The target is a CENP-V/GFA domain-containing protein from Dothideomycetes, possibly a single domain of it.

Target sequence: MTEDTRITRSVRCNCGKVSFTVTGIDRLAVHCYCVNCQRTTGSAFAHNHRFSEASIIFDRGEEFVKQYADGDTDSKRLMLRHFCVNCGSPLFLKSTAVADFVAVHEGSTTEKSKSQPVLELFVHEKHPWIGDVKGDYRGPPPFPWDPQPCSSA

Starting minibinder: MDKERIEELAQEMLISAVFDHIDIDKAEIELVEKKKKKGSHHSEYELRAYFNGKLYFRLRFKQ

Co-folded model of the target and the binder:
Amino acid sequence: MTEDTRITRSVRCNCGKVSFTVTGIDRLAVHCYCVNCQRTTGSAFAHNHRFSEASIIFDRGEEFVKQYADGDTDSKRLMLRHFCVNCGSPLFLKSTAVADFVAVHEGSTTEKSKSQPVLELFVHEKHPWIGDVKGDYRGPPPFPWDPQPCSSA
Amino acid sequence: MDKERIEELAQEMLISAVFDHIDIDKAEIELVEKKKKKGSHHSEYELRAYFNGKLYFRLRFKQ
């Protein structure tokens, strides 16, 4: 571990058959406006928390989790979207391009996030009536990255 | 602006480009200073990444 900013998020599906936690390096809370995220969530965007070096530990119901491989072009890079087969709740995503990357759908987490979204993805697909994210990127505190002690610029 | 901070912010912003076959070396990065809100002591900034003229990614921060 080169960074000490590991966080844990707890997730469950709507019907309660699936429950798990994700622990990994904090890679920001985001809004993704791509069309597939809009379709997956049935919403104007996906609100996700991203992790690297992530591990997923199921409390129950791993057998109800199904994977949809999204982005079936000639590309080797796919989004692997995971959902509950019983209730349809979208739960998390993985990528074939980045080992141990996980993005959790915050709409399915069991506790409200304290991490405001700071990063917007696929902004050119954002509906014009949707407001901008309000969060400010603060970065992990470790050396050499520390935005707090910047001179008064 | 701290250049090392801008480079690290750009790296975090561009991780998602891997998912869409976007060559991160082709990103056009723009730093935009936003208009200050009344009573704010900090300037608000937005880091943007364009690919083929389309705005893909943006990251807000204050200085």

None of these binders has been made or assayed, so all structures and binding effects are predictions.

## Mutant 1

What do the binder replacements Leu55 to Phe and Arg60 to Pro do to the strength of the complex?

Prediction: They strengthen it, and both are kept. In the binder's third strand, Phe55 preserves backbone hydrogen bonds with target Val123 and His124. Pro60, lacking an amide hydrogen, loses the bond to target Val118 but packs against target Val133. Either replacement could explain the gain.

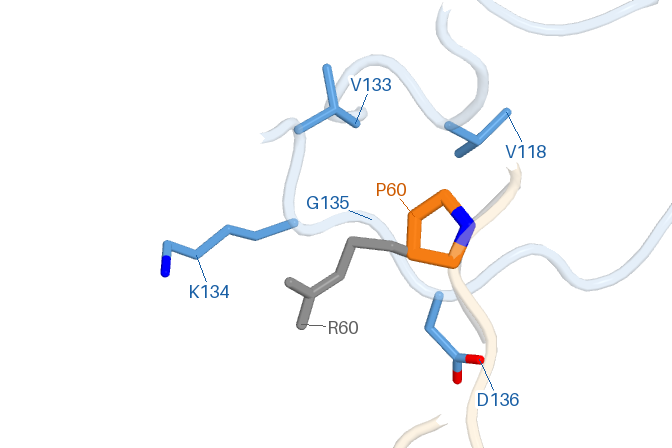
Arg60 to Pro near target Val118 and Val133, with the old side chain gray, the new orange and target residues blue. Here and below, any dashes link polar atoms that lie close in one sampled model; the text follows the consensus of the predictions, so the two can differ.

## Mutant 2

Would adopting Ser16 to Ala, His21 to Gly and Ser40 to Lys improve our hit?

Prediction: No, a setback. In the first helix, Ala16 lacks the hydroxyl that could bond to target Arg50. In the loops, Gly21 nearly loses touch with target Arg77, while position 40 makes no lasting contact either way. Lost polar contacts may be responsible.

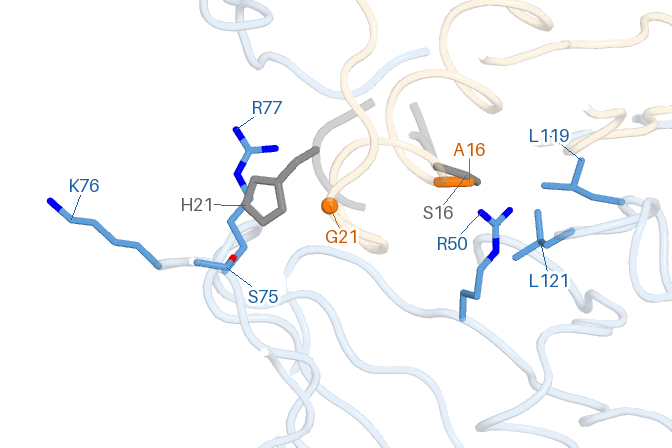
His21 to Gly and Ser16 to Ala, with target Arg50, Arg77 and Leu121.

## Mutant 3

Could Val18 to Ile, His21 to Gly and His42 to Tyr boost affinity?

Prediction: Yes, they likely do, and all three carry forward. Helix residue 18 only grazed target Ala97 and Val98; the larger isoleucine rests against target Trp145, a plausible hydrophobic gain. Loop residue 42 has no stable contact before or after. Gly21 again gives up its hold on target Arg77, suggesting that this contact is dispensable.

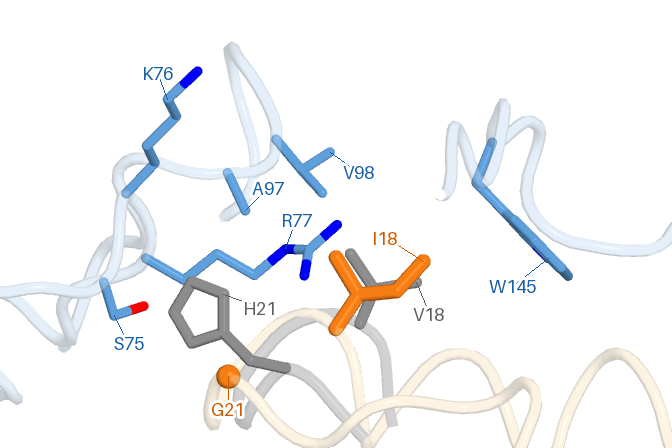
Val18 to Ile and His21 to Gly, with target Arg77, Val98 and Trp145.

## Mutant 4

How would you characterise binding with Glu12 to Ile, Asp25 to Lys and Leu59 to Ala?

Prediction: Greatly impaired. Helix residue 12 trades salt bridges with target Arg27 and Arg50 for packing on target Pro144. Strand residue 59 becomes too short to cover target Leu119 and Tyr137, and the binder shifts. Both losses probably matter more than loop position 25, which stays off the interface.

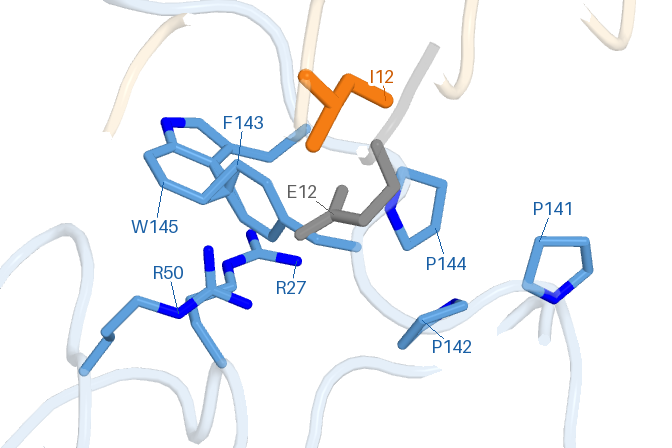
Glu12 to Ile, with target Arg27, Arg50 and Pro144.

## Mutant 5

What do Tyr56 to Met and Leu59 to Arg do to the complex?

Prediction: They strengthen it, and both join the best design so far. Met56 keeps tyrosine's strand pairing and its packing on target Phe122 and His124. Arg59 still lies against target Leu119, but adds a hydrogen bond to the backbone of target Val118 and a salt bridge with target Asp136. Its long, charged side chain seems suited to this mixed surface, though it is not tried alone. As the binder repositions, its Arg5 and Glu8 engage target Asp136 and Arg138, respectively.

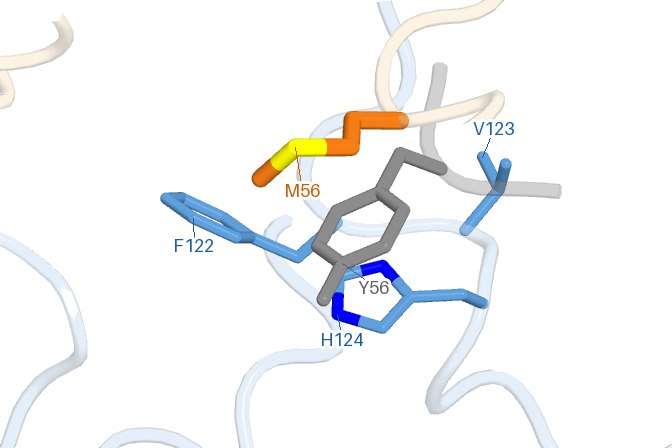
Tyr56 to Met, with target Phe122, Val123 and His124.

## Mutant 6

Would switching to Arg58 to Thr and Arg59 to Ser improve our hit?

Prediction: No, a major setback. Thr58 maintains strand pairing but forfeits salt bridges with target Glu120 and Asp132. Ser59 still bonds to target Val118 but reaches neither target Leu119 nor Asp136. These acidic surroundings seem to need long, positive partners.

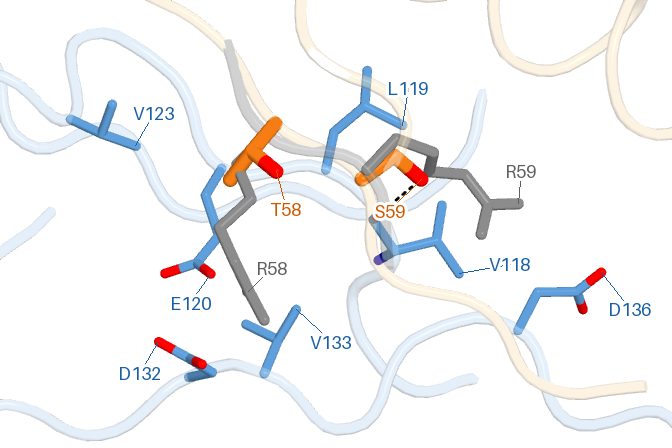
Arg58 to Thr and Arg59 to Ser, with target Glu120, Asp132 and Asp136.

## Mutant 7

Could Glu12 to Leu and Met56 to Tyr boost affinity?

Prediction: No, they likely reduce it sharply. Glu12 by now only brushes target Leu28, whereas Leu12 packs on target Trp145; Tyr56 matches methionine's contacts. These local changes do not explain the drop. The binder moves, however, and its Arg5 and Glu8 lose their salt bridges.

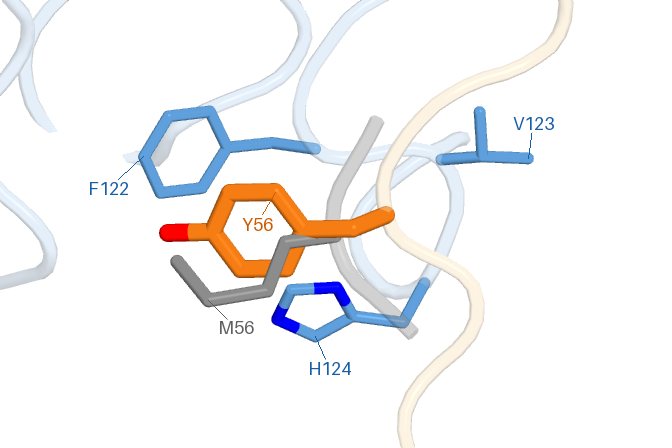
Met56 to Tyr, with target Phe122, Val123 and His124.

## Mutant 8

How would you characterise binding with Tyr42 to Trp and Arg59 to His?

Prediction: Severely impaired. Tyr42 had come to rest on target Tyr137 and Pro149; tryptophan meets target Arg138 instead. His59 finds new packing, including target Phe143, but this mostly neutral ring loses the salt bridge to target Asp136. Extra packing apparently cannot compensate in the shifted complex.

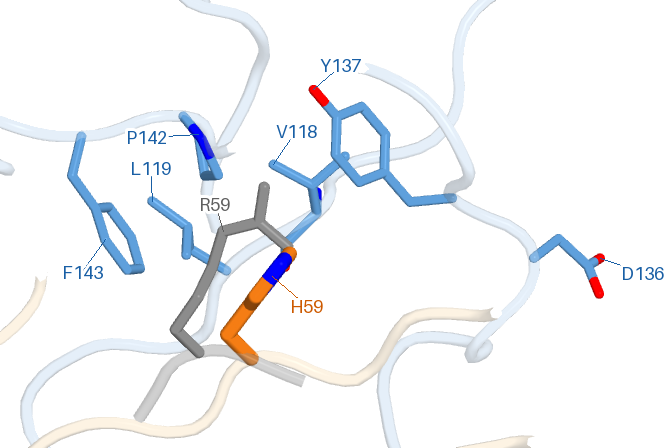
Arg59 to His, with target Asp136, Tyr137 and Phe143.

## Mutant 9

What do His41 to Asn and Arg59 to Glu do to the strength of the complex?

Prediction: They weaken it greatly. Loop residue 41 stays against target Phe143 and adds target Pro142. Glu59 pairs with target Arg138 instead of Asp136, while binder Arg5 and Glu8 lose their bridges. One new charge pair may be poor compensation for that network.

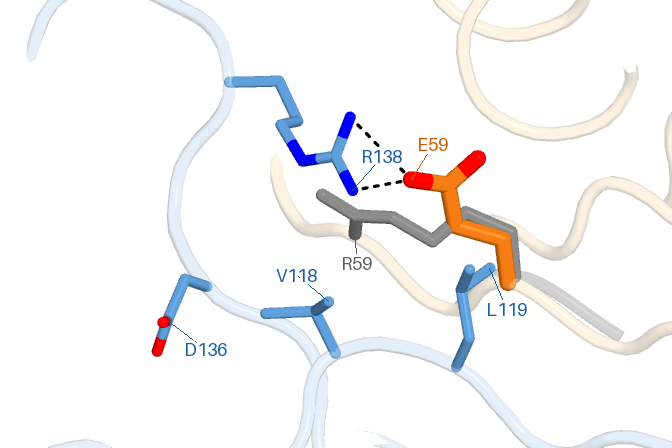
Arg59 to Glu, with target Asp136 and Arg138.

## Mutant 10

Would Ile22 to Lys, Tyr42 to Phe and Arg59 to Asp improve on the best design so far?

Prediction: No, a large setback. In the loops, Lys22 abandons isoleucine's packing on target Phe122, and Phe42 keeps target Tyr137 but not Pro149. Short, acidic Asp59 retains only its contact with target Leu119. Any of these losses could contribute.

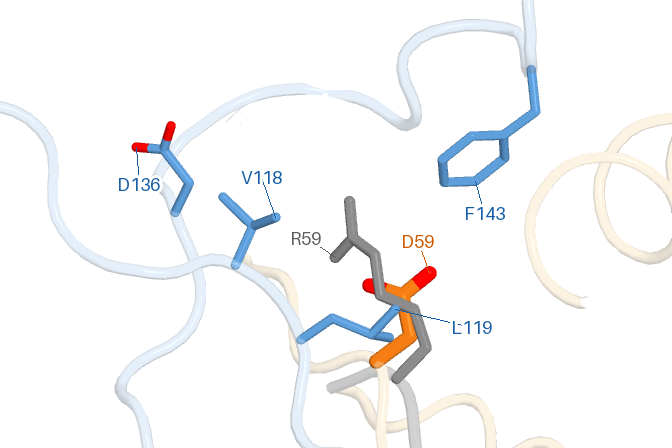
Arg59 to Asp, with target Val118, Leu119 and Asp136.

## Mutant 11

Could Phe19 to Asp and Phe55 to Glu boost affinity?

Prediction: No, they likely cut it steeply. Helix residue Phe19 nestled against target Arg27, Val98 and Phe101; aspartate leaves that largely hydrophobic patch as the binder shifts. Glu55 still packs on target Val123 and makes backbone bonds, so losing the ring at 19 seems the likelier cause.

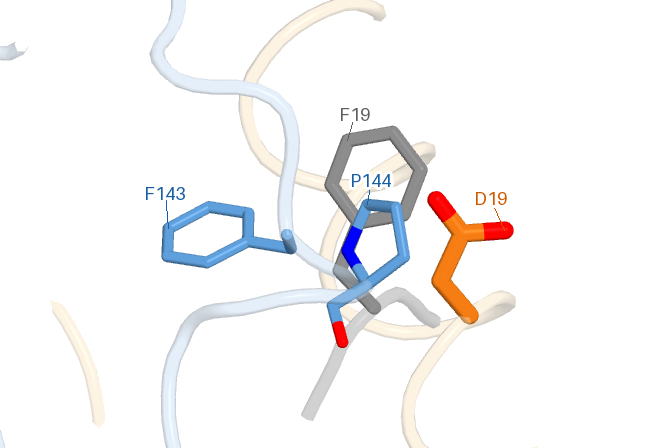
Phe19 to Asp near target Phe143 and Pro144, with the old binder laid onto the new pose.

## Mutant 12

How would you characterise binding with Glu12 to Asp and Met56 to Ala?

Prediction: Essentially unchanged, so neither is kept. Asp12 gains a salt bridge with target Arg27. Ala56 loses packing on target Phe122 and His124 but preserves the backbone bonds. Either the effects cancel, or the backbone matters more than the side chain at 56.

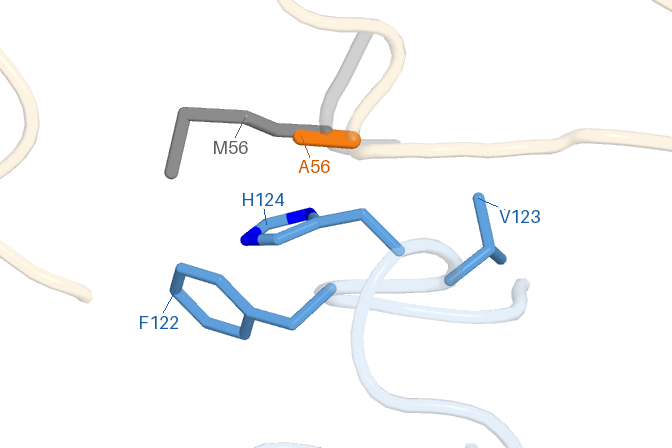
Met56 to Ala, with target Phe122, Val123 and His124.

## Mutant 13

What do Arg59 to Asp and Pro60 to Leu do to the complex?

Prediction: They weaken it substantially. Asp59 bridges to target Arg138 but loses target Val118 and Asp136. Leu60 packs on target Asp132 and Val133, where proline lay along target Val133 to Gly135. The recurring drop with acids at 59 points toward that replacement, without clearing leucine.

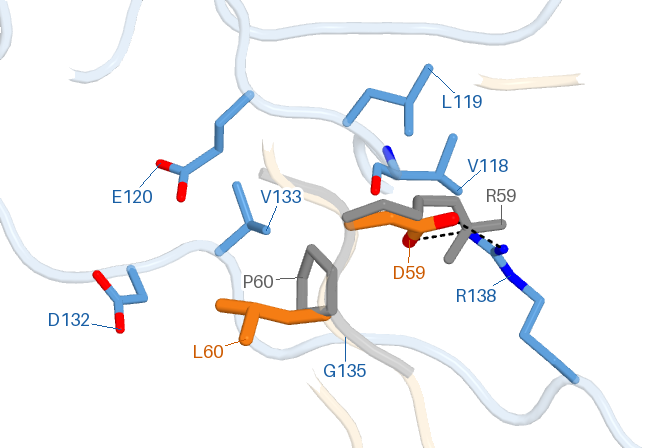
Pro60 to Leu and Arg59 to Asp, with target Val133, Gly135 and Arg138.

## Mutant 14

Would adopting Phe55 to Tyr and Phe61 to Pro improve our hit?

Prediction: No, a serious setback. Tyr55 still packs on target Val123 and makes backbone bonds, while position 61 only skims the target either way. These contacts offer little explanation. Proline might distort the binder's strand, consistent with the altered pose and the lost bridges from binder Arg5 and Glu8.

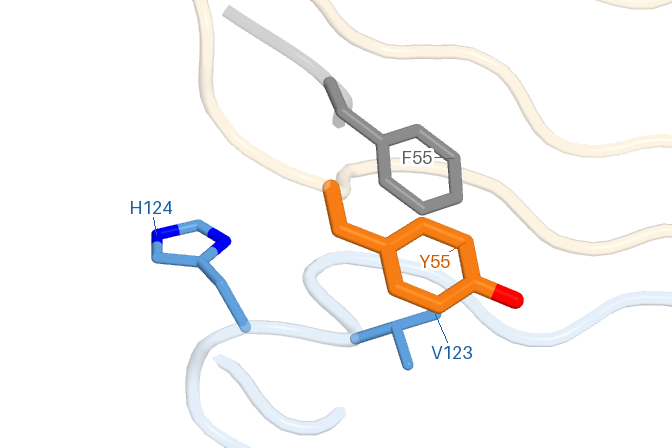
Phe55 to Tyr, with target Val123 and His124.

## Mutant 15

Could Phe55 to Tyr and Arg58 to Glu boost affinity?

Prediction: No, they likely reduce it drastically. No reliable bound arrangement emerges, so the new contacts are unknown. Tyrosine adds only a hydroxyl to the ring that lay on target Val123, whereas Glu58 would face target Glu120 and Asp132, presumably turning attraction into repulsion.

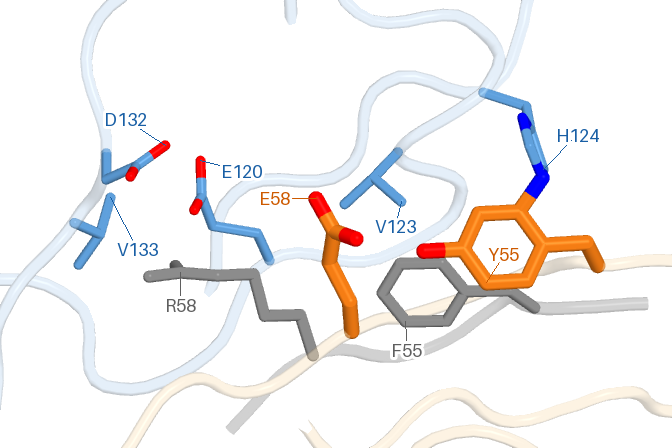
Arg58 to Glu and Phe55 to Tyr, with target Glu120, Val123 and Asp132.

## Mutant 16

How would you characterise binding with Phe19 to His and Arg58 to Asp?

Prediction: Heavily impaired, and the binder's placement is again uncertain. Histidine is more polar than the ring that covered target Val98 and Phe101, and Asp58 would bring negative charge to the same two target acids. Both may hurt.

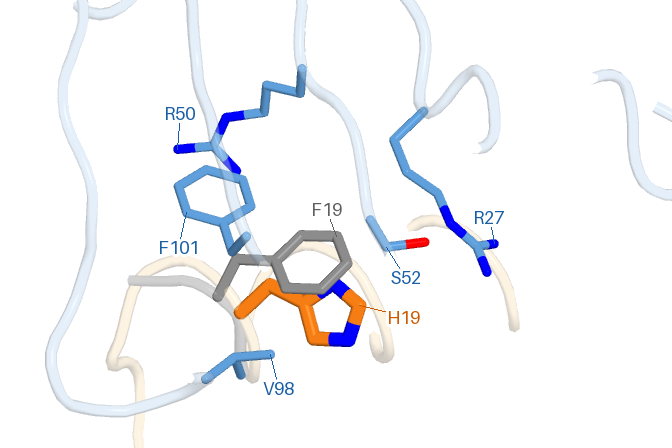
Phe19 to His near target Val98 and Phe101, with the mutant laid onto the earlier design's pose.

## What the target wants

The overall best is mutant 5, which includes the replacements from mutants 1 and 3. It is predicted to bind far better than the start, with a confidently modelled interface.

Final sequence: MDKERIEELAQEMLISAIFDGIDIDKAEIELVEKKKKKGSHYSEYELRAYFNGKFMFRRPFKQ

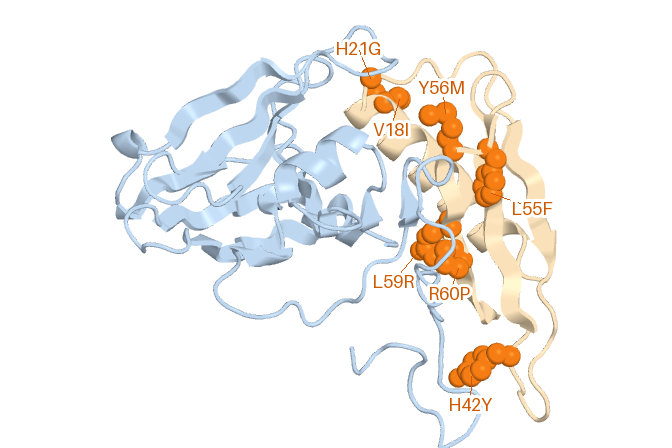
The final complex, target pale blue and binder pale orange, with side chains that differ from the start as orange spheres.

The predictions favor a binder strand paired along target Val118 to His124. They favor arginine at binder position 58, facing target Glu120 and Asp132, and at 59, spanning target Leu119 and Asp136. Phe55 and Pro60 supply nonpolar packing on target Val123 and Val133, while position 56 appears to tolerate a smaller side chain.

In the binder's helix, they favor Phe19 against target Val98 and Phe101, with Arg5 and Glu8 complementing target Asp136 and Arg138. Binder loop residues Ile22 and Tyr42 add packing on target Phe122 and Tyr137.

They disfavor short or acidic residues at 58 and 59, histidine at 59, polar residues at 19, hydrophobic residues at 12 and probably proline at 61. Every replacement came with others, so these individual preferences remain inferences.